# Side-chain preferences of an antibody Fv against a streptococcal phage-related protein

A phenylalanine on a short strand near the N terminus distinguished the site examined on this phage-related protein from Streptococcus. Neighbouring helices contributed further hydrophobic side chains, interspersed with polar and charged ones.

Target sequence: MHTIYFYKDKHGNQPVLDYMKELASLNSKDSRIKLNKLNDYIELLSQQGTRAGEPYIKHLEAEIWELRPLRDRILFVAWIDGSFVLLHHFVKKTQKTPRREIEKAKRELQDLKERGLKDEE

Starting Fv sequences: VH: QVELVQSGAEVKKPGESLKISCKGSGYSFTFYLIGWVRQAPGKGLEWMGIIWPQDSDTRYSPSFQGQVTISADKSISTAYLQWSSLKASDTAMYYCARPLNIVTAAVLDYWGQGTLVTVSS VL: DIALTQPASVSGSPGQSITISCTGTSSDVGRLDLVSWYQQHPGKAPKLMIYEVSERPSGVSNRFSGSKSGNTASLTISGLQAEDEADYYCSSSADSDSSVVFGGGTKLTVL

Computed backbone of the complex, before any changes:
Amino acid sequence: MHTIYFYKDKHGNQPVLDYMKELASLNSKDSRIKLNKLNDYIELLSQQGTRAGEPYIKHLEAEIWELRPLRDRILFVAWIDGSFVLLHHFVKKTQKTPRREIEKAKRELQDLKERGLKDEE
Amino acid sequence: QVELVQSGAEVKKPGESLKISCKGSGYSFTFYLIGWVRQAPGKGLEWMGIIWPQDSDTRYSPSFQGQVTISADKSISTAYLQWSSLKASDTAMYYCARPLNIVTAAVLDYWGQGTLVTVSS
Amino acid sequence: DIALTQPASVSGSPGQSITISCTGTSSDVGRLDLVSWYQQHPGKAPKLMIYEVSERPSGVSNRFSGSKSGNTASLTISGLQAEDEADYYCSSSADSDSSVVFGGGTKLTVL
Repeated sequence: MHTIYFYKDKHGNQPVLDYMKELASLNSKDSRIKLNKLNDYIELLSQQGTRAGEPYIKHLEAEIWELRPLRDRILFVAWIDGSFVLLHHFVKKTQKTPRREIEKAKRELQDLKERGLKDEE
Repeated sequence: QVELVQSGAEVKKPGESLKISCKGSGYSFTFYLIGWVRQAPGKGLEWMGIIWPQDSDTRYSPSFQGQVTISADKSISTAYLQWSSLKASDTAMYYCARPLNIVTAAVLDYWGQGTLVTVSS
Repeated sequence: DIALTQPASVSGSPGQSITISCTGTSSDVGRLDLVSWYQQHPGKAPKLMIYEVSERPSGVSNRFSGSKSGNTASLTISGLQAEDEADYYCSSSADSDSSVVFGGGTKLTVL
């Protein structure tokens, strides 16, 4: 089993967690389906790691991986002691992952390497 | 296999402090909320509050705000419910529970076995 | 706040179907599309039987079903059996703050 962390930026924002909380606060069937699927895919990552493979998980480039629940995409990296860090989400609008999202994930990874995972806020 | 194991029964006097525990295993502990539910003898279930162990974000039912402290030690996958000064009316069974979803306590899927707290002179 | 009202008790004979109601009683009615039902045998922790009104967790008998109409959710147990004798609680989410409200509970007696 792999520990899953949410990335927290220097301003205290947790992009993936904040998105999931937003979905939980909406009163619609669509938002519940998205949230449940997101939860299932993150649990799958925790149970199987990247071995779960496509269609659930895809390697993009360098350290950057992608979870693929429905039309949501979560970019993540492997971390210390077999853990994973979920960086941010976006909604799929094209067939390929936009370059800007990959570059954002690389900046988030660099920030994570510099500051580590912060527990005390 | 998800499991929540609670500390043993307690017999206390009014005015004493108490801290009871709930240890989670078989899942990524920091990823899910932990809720606490009270059941007075012969009475129904009462939601007390929740904590998200990753950042210790804690929310209380208005009925329990200021009456108890909910905390967690994520390094040992354990959540706590604590009183600084017990009252006889605190006599109850206390359950911890993990919700089905990571960001909402709406559906409590896994329950601890309960901790009976008896407060009497 | 949200209040959920259940009958104090219901009873039935083996093989019958029974229904337990759960009615919202406040103007800020919670998410009745997120109603859950829990079964609790004496001395045991509650067990999730139904969630999101009508969804059944893995391992729960299809004799248990849930529905809603207006401001009332219902748990129906068909083919009633002796082991169904327990307390049953409905619950709902209180709006957007991730809090939970339980009904007062219903004691099911199998005669």

Residues are numbered sequentially along each chain, without an antibody numbering scheme. Binder residues are labelled heavy or light, and all others belong to the target. All structures and outcomes were computed, so they are plausible predictions that have not been verified by measurement.

## 1. Heavy 31 and heavy 101

When F to L at heavy position 31 was combined with N to V at heavy position 101, predicted binding rose sharply. Heavy L31 lay against I4, F6 and I42, as the phenylalanine had. Heavy V101 stayed against L35 but gave up the asparagine's contact with N39 and hydrogen bond to N36. Elsewhere, heavy T30 reached Y5 and heavy I102 settled against N39.

A nonpolar valine may have suited L35 better than an amide, although neither substitution was tested alone. This variant became the parent, the design on which further substitutions were made.

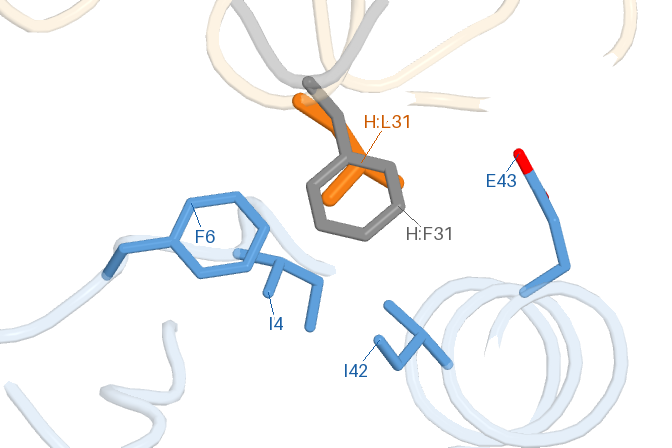
F to L at heavy position 31, with the old side chain in gray, the new one in orange, and target I4, F6, I42 and E43 in blue. In every panel, a dashed line is a polar contact in that particular model; the discussion ignores those that don't recur across predictions.

## 2. Heavy 54 and light 32

In the variant with Q to W at heavy position 54 and L to W at light position 32, modelled recognition was essentially unchanged. Heavy Q54 had rested against Y5 and F6 and hydrogen-bonded to the F6 backbone, whereas the tryptophan met L17. Light W32 reached L26 and N27, where leucine had made no stable contact, but heavy T30 lost its hold on Y5 and the I4 backbone. Gains and losses apparently cancelled, and the parent was kept.

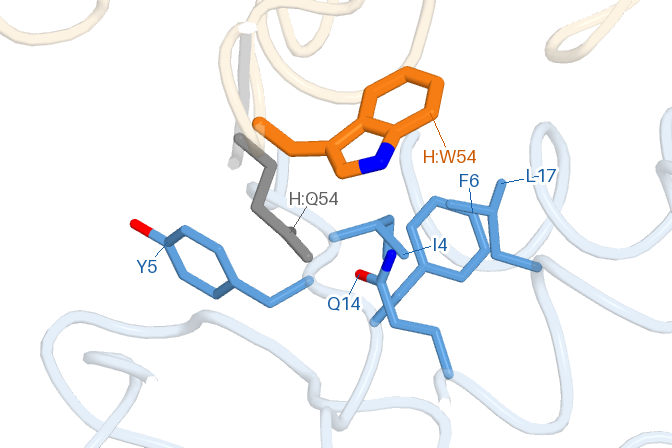
Q to W at heavy position 54, with target Y5, F6, Q14 and L17.

## 3. Heavy 31 and light 30

Predicted binding after L to I at heavy position 31 and G to R at light position 30 improved. Heavy I31 retained I4 and F6 but left I42, while light R30 preserved the glycine's backbone hydrogen bond to N27. Heavy S28 and heavy T30 gained contacts with I4 and T3, respectively, and light E52 formed a salt bridge with R32. Links from heavy D55 to Q14 and heavy D57 to K21 disappeared.

The β-branched isoleucine may have seated CDR-H1 better along the target strand, though the arginine could also have contributed. Both substitutions were carried forward.

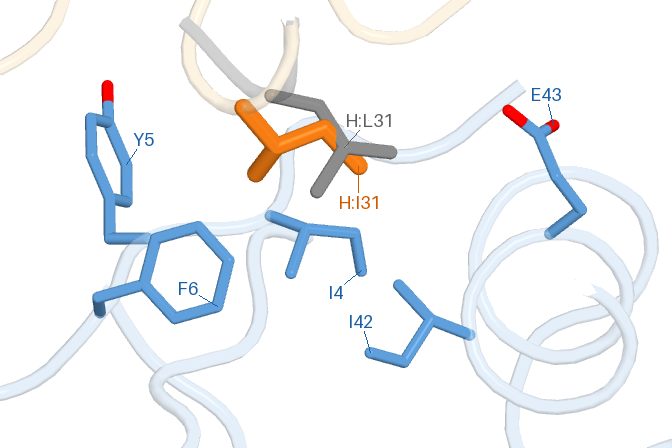
L to I at heavy position 31, with target I4, F6 and I42.

## 4. Heavy 31 and light 99

The expected effect on affinity of I to L at heavy position 31 with S to G at light position 99 was detrimental. Leucine regained I42, and the links to Q14 and K21 returned, but heavy S28 and heavy T30 lost packing along T3, I4 and Y5. Light position 99 had no steady partner in either form. This reversal supported the importance of the strand contacts, although added flexibility from glycine could not be excluded. The parent was retained.

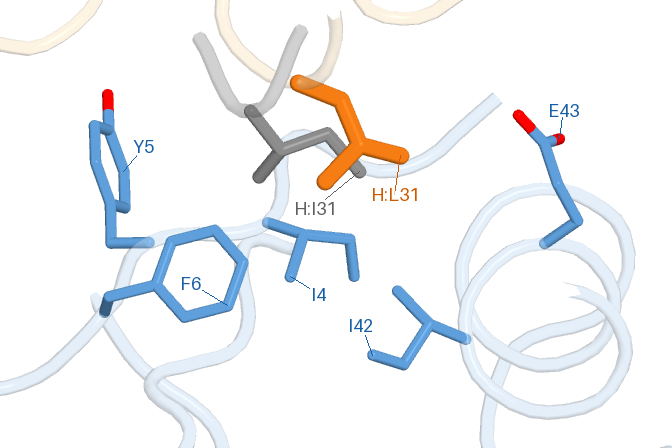
I to L at heavy position 31, with target I4, Y5, F6 and I42.

## 5. Heavy 54 and light 97

When Q to W at heavy position 54 accompanied D to N at light position 97, predicted binding fell. Tryptophan kept the glutamine's interactions with Y5 and F6 and added a hydrogen bond to Q14. Light N97 touched A24, which the aspartate had not. However, heavy S28 and heavy T30 again lost packing along the strand, suggesting that the bulky indole was accommodated at the neighbouring loop's expense. Neither substitution was kept.

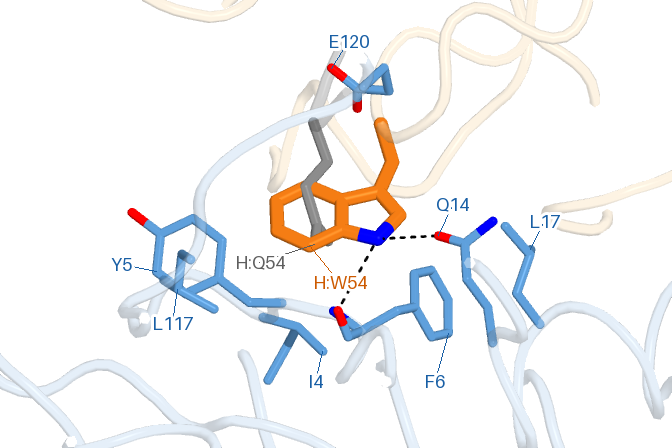
Q to W at heavy position 54, with target I4, Y5, F6 and Q14.

## 6. Heavy 54, heavy 102 and light 52

In the variant with Q to F at heavy position 54, I to S at heavy position 102 and E to W at light position 52, computed recognition was far poorer. Heavy F54 contacted Y5, F6 and Q14 but lacked the hydrogen bond to the F6 backbone. Heavy I102 had nestled among F6, M20, N39 and I42, whereas serine only hydrogen-bonded to N39. Light W52 replaced the R32 salt bridge with packing against R32 and N36.

Removing hydrophobic bulk from the centre of the site was probably costly, but each substitution sacrificed something. The parent stood.

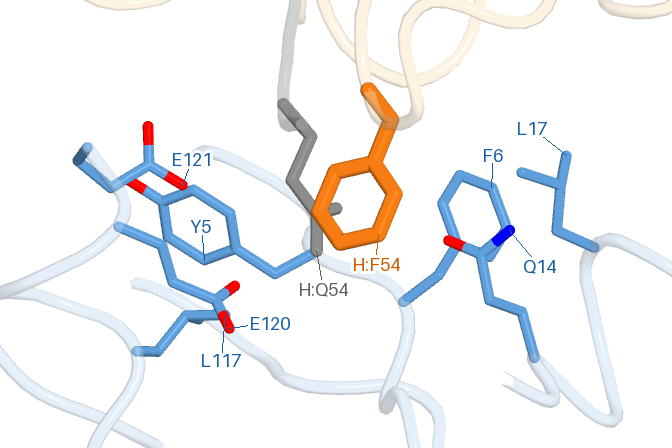
Q to F at heavy position 54, with target Y5, F6 and Q14.

## 7. Heavy 54 and light 32

Modelled binding after Q to W at heavy position 54 and L to W at light position 32, repeated on the current parent, deteriorated. Heavy W54 remained against Y5 and F6 but exchanged the F6 backbone hydrogen bond for one to Q14, and CDR-H1 lost contacts with T3 and I4. Light W32, like the leucine, found no stable partner. The pair may have fared worse than in variant 2 because the light chain offered no compensation, and it was not adopted.

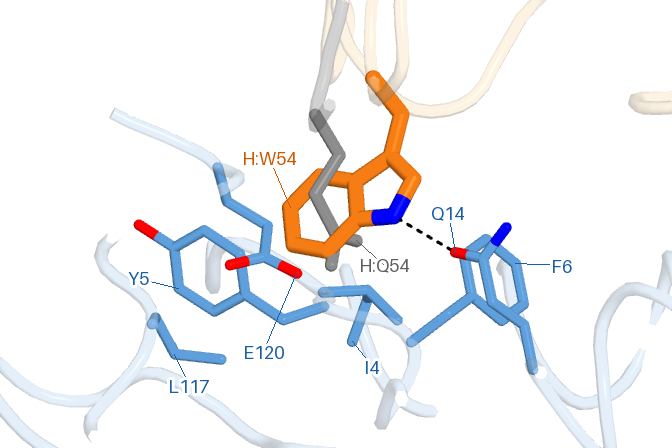
Q to W at heavy position 54, with target Y5, F6, Q14 and L117.

## 8. Heavy 57, light 32 and light 98

The predicted effect on affinity of D to E at heavy position 57, L to W at light position 32 and S to E at light position 98 was beneficial. None of the replaced residues had engaged the target steadily, and among the new ones only light E98 did, through a salt bridge with K21. A carboxylate long enough to reach this lysine was the simplest explanation, though its contribution was not isolated. All three substitutions entered the parent.

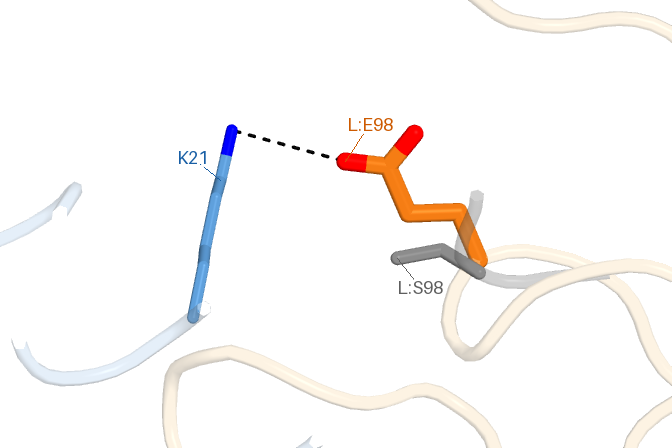
S to E at light position 98, with target K21.

## 9. Heavy 54 and heavy 103

When Q to T at heavy position 54 was paired with V to L at heavy position 103, predicted binding dropped steeply. The shorter threonine only grazed F6 and Q14, forfeiting Y5 and the backbone hydrogen bond. Heavy L103 kept M20 and K21 but traded L35 for A24. CDR-H1 lost contacts with T3 and Q47, although heavy E57 gained a salt bridge to K21. Poorer fit against the strand, the helices or both was a likely cause, and the parent was kept.

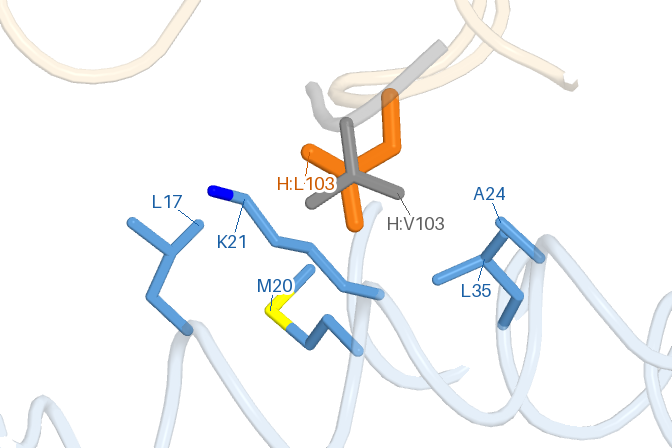
V to L at heavy position 103, with target M20, K21, A24 and L35.

## 10. Heavy 30 and light 52

In the variant with T to N at heavy position 30 and E to D at light position 52, modelled recognition was poorer. Heavy N30 preserved the Y5 contact and the hydrogen bond to the I4 backbone but lost T3. Light D52 kept the salt bridge to R32 without the glutamate's packing against it. Heavy D55 also lost a salt bridge with K8. Conserving polar chemistry thus seemed insufficient when shape and reach changed, and the variant was set aside.

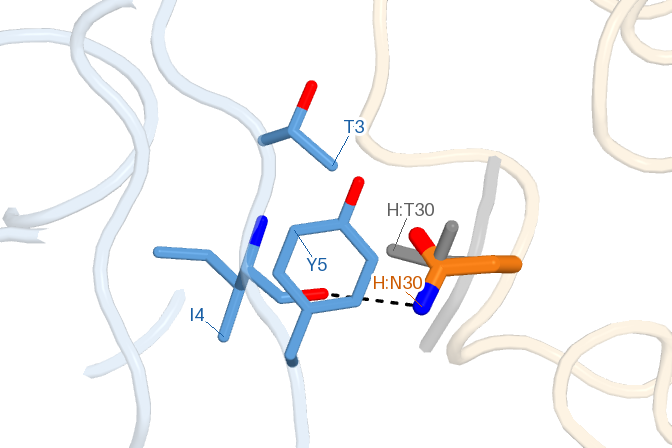
T to N at heavy position 30, with target T3, I4 and Y5.

## 11. Heavy 28 and heavy 102

Predicted binding after S to I at heavy position 28 and I to R at heavy position 102 deteriorated severely. The complex could not be modelled reliably, so no new contacts could be assigned. In the parent, heavy S28 touched T3 and I4 and hydrogen-bonded to the I4 backbone, which an isoleucine side chain cannot do. Arginine would presumably also have fitted poorly among F6, M20 and I42, the nonpolar neighbours of heavy I102. The parent remained unchanged.

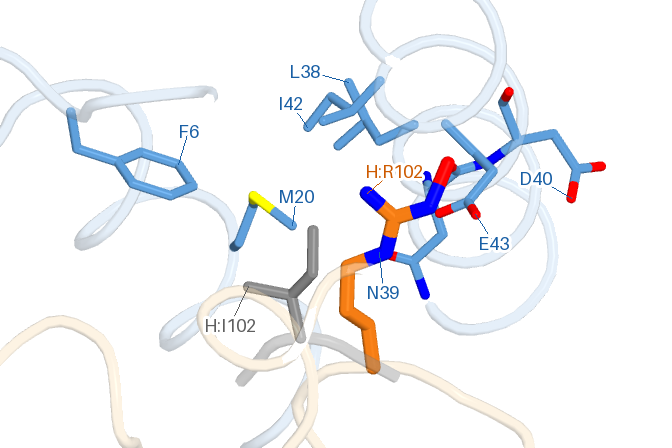
I to R at heavy position 102, with target F6, M20, N39 and I42.

## 12. Heavy 57 and light 98

The expected effect on affinity of E to R at heavy position 57 with E to M at light position 98 was strongly detrimental. Methionine abolished the salt bridge to K21 and made no lasting contact. Heavy R57 brought a positive charge near that lysine, where the glutamate had been unengaged, and CDR-H1 lost packing along the strand. Lost attraction and added repulsion probably acted together. Neither substitution was retained.

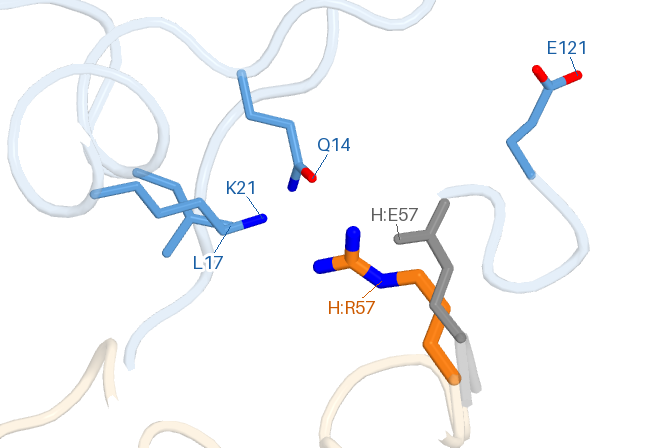
E to R at heavy position 57, with target Q14, L17 and K21.

## 13. Heavy 54 and light 97

When Q to W at heavy position 54 came with D to S at light position 97, computed binding declined. Tryptophan contacted Y5, F6 and L117 and hydrogen-bonded to Q14 instead of the F6 backbone. Light S97 sat against A24, which the aspartate had only brushed. Meanwhile, heavy S28 lost packing against T3 and I4, and heavy G26 its backbone hydrogen bond to Q47. Local gains again appeared to cost CDR-H1 its fit, and the parent was kept.

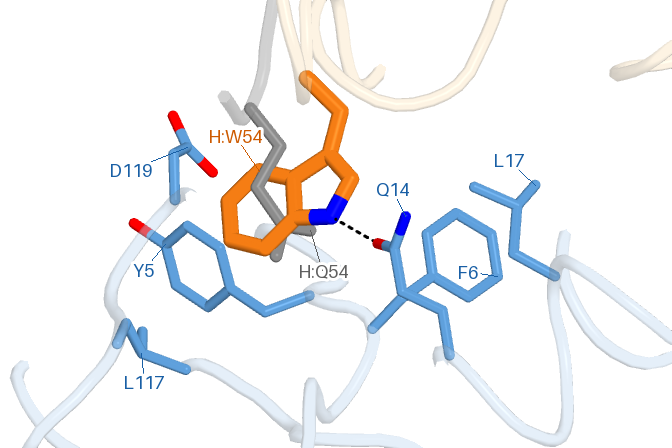
Q to W at heavy position 54, with target Y5, F6, Q14 and L117.

## 14. Heavy 54, heavy 55 and heavy 101

In the variant with Q to V at heavy position 54, D to H at heavy position 55 and V to N at heavy position 101, predicted recognition was far poorer. Heavy V54 held only Y5. Heavy H55 hydrogen-bonded to Q14 and the F6 backbone but surrendered the K8 salt bridge, while heavy N101 left L35 for marginal contact with N36 and N39. Supplying the F6 hydrogen bond from an adjacent position apparently could not offset these losses and others in CDR-H1. The variant was discarded.

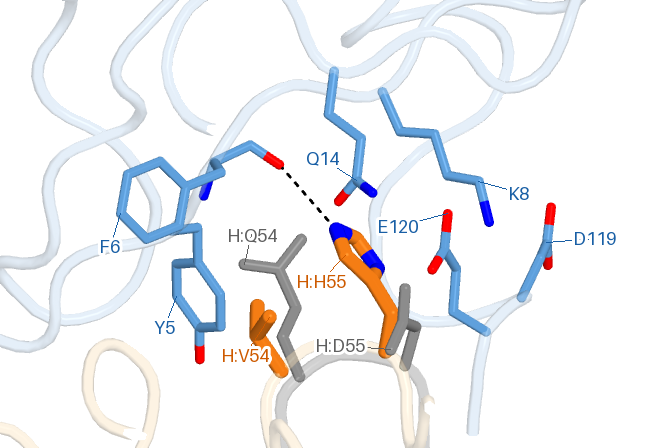
Q to V at heavy position 54 and D to H at heavy position 55, with target Y5, F6, K8 and Q14.

## The resulting design and the preferences of the site

Variant 8 was the best design, with a confidently modelled interface and far better predicted binding than the starting Fv. It differed from the start by heavy I31, E57 and V101 and light R30, W32 and E98.

Final Fv sequences: VH: QVELVQSGAEVKKPGESLKISCKGSGYSFTIYLIGWVRQAPGKGLEWMGIIWPQDSETRYSPSFQGQVTISADKSISTAYLQWSSLKASDTAMYYCARPLVIVTAAVLDYWGQGTLVTVSS VL: DIALTQPASVSGSPGQSITISCTGTSSDVRRWDLVSWYQQHPGKAPKLMIYEVSERPSGVSNRFSGSKSGNTASLTISGLQAEDEADYYCSSSADSDESVVFGGGTKLTVL

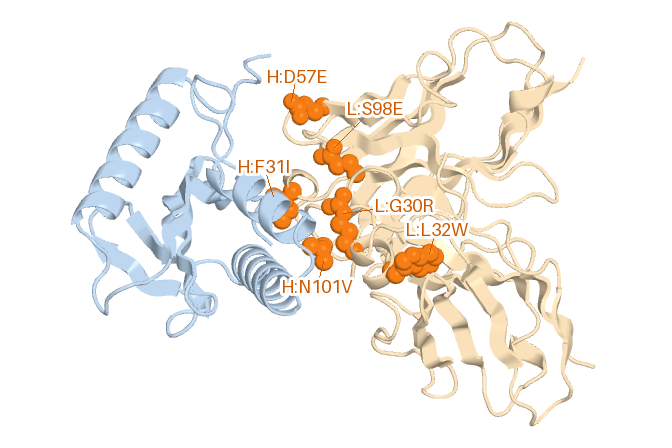
The final complex, with the target in pale blue, the binder in pale orange and the side chains that differ from the start as orange spheres.

The predictions favored a close fit of CDR-H1 along T3 to F6, with small hydroxyl-bearing residues at heavy 28 and 30 and isoleucine at heavy 31. Glutamine at heavy 54 combined packing with a hydrogen bond to the F6 backbone, and no variant with an aromatic or shorter residue there improved on its parent. The surface formed by F6, M20, L35 and I42 suited the branched aliphatic residues heavy V101, I102 and V103. Around it, acidic side chains met the target's basic ones: heavy D55 with K8, light E98 with K21 and light E52 with R32.

The predictions argued against polar or charged residues at heavy 101 and 102, positive charge near K21, and added bulk that loosened CDR-H1. Because substitutions were always made in combination, each single-position preference remained an inference.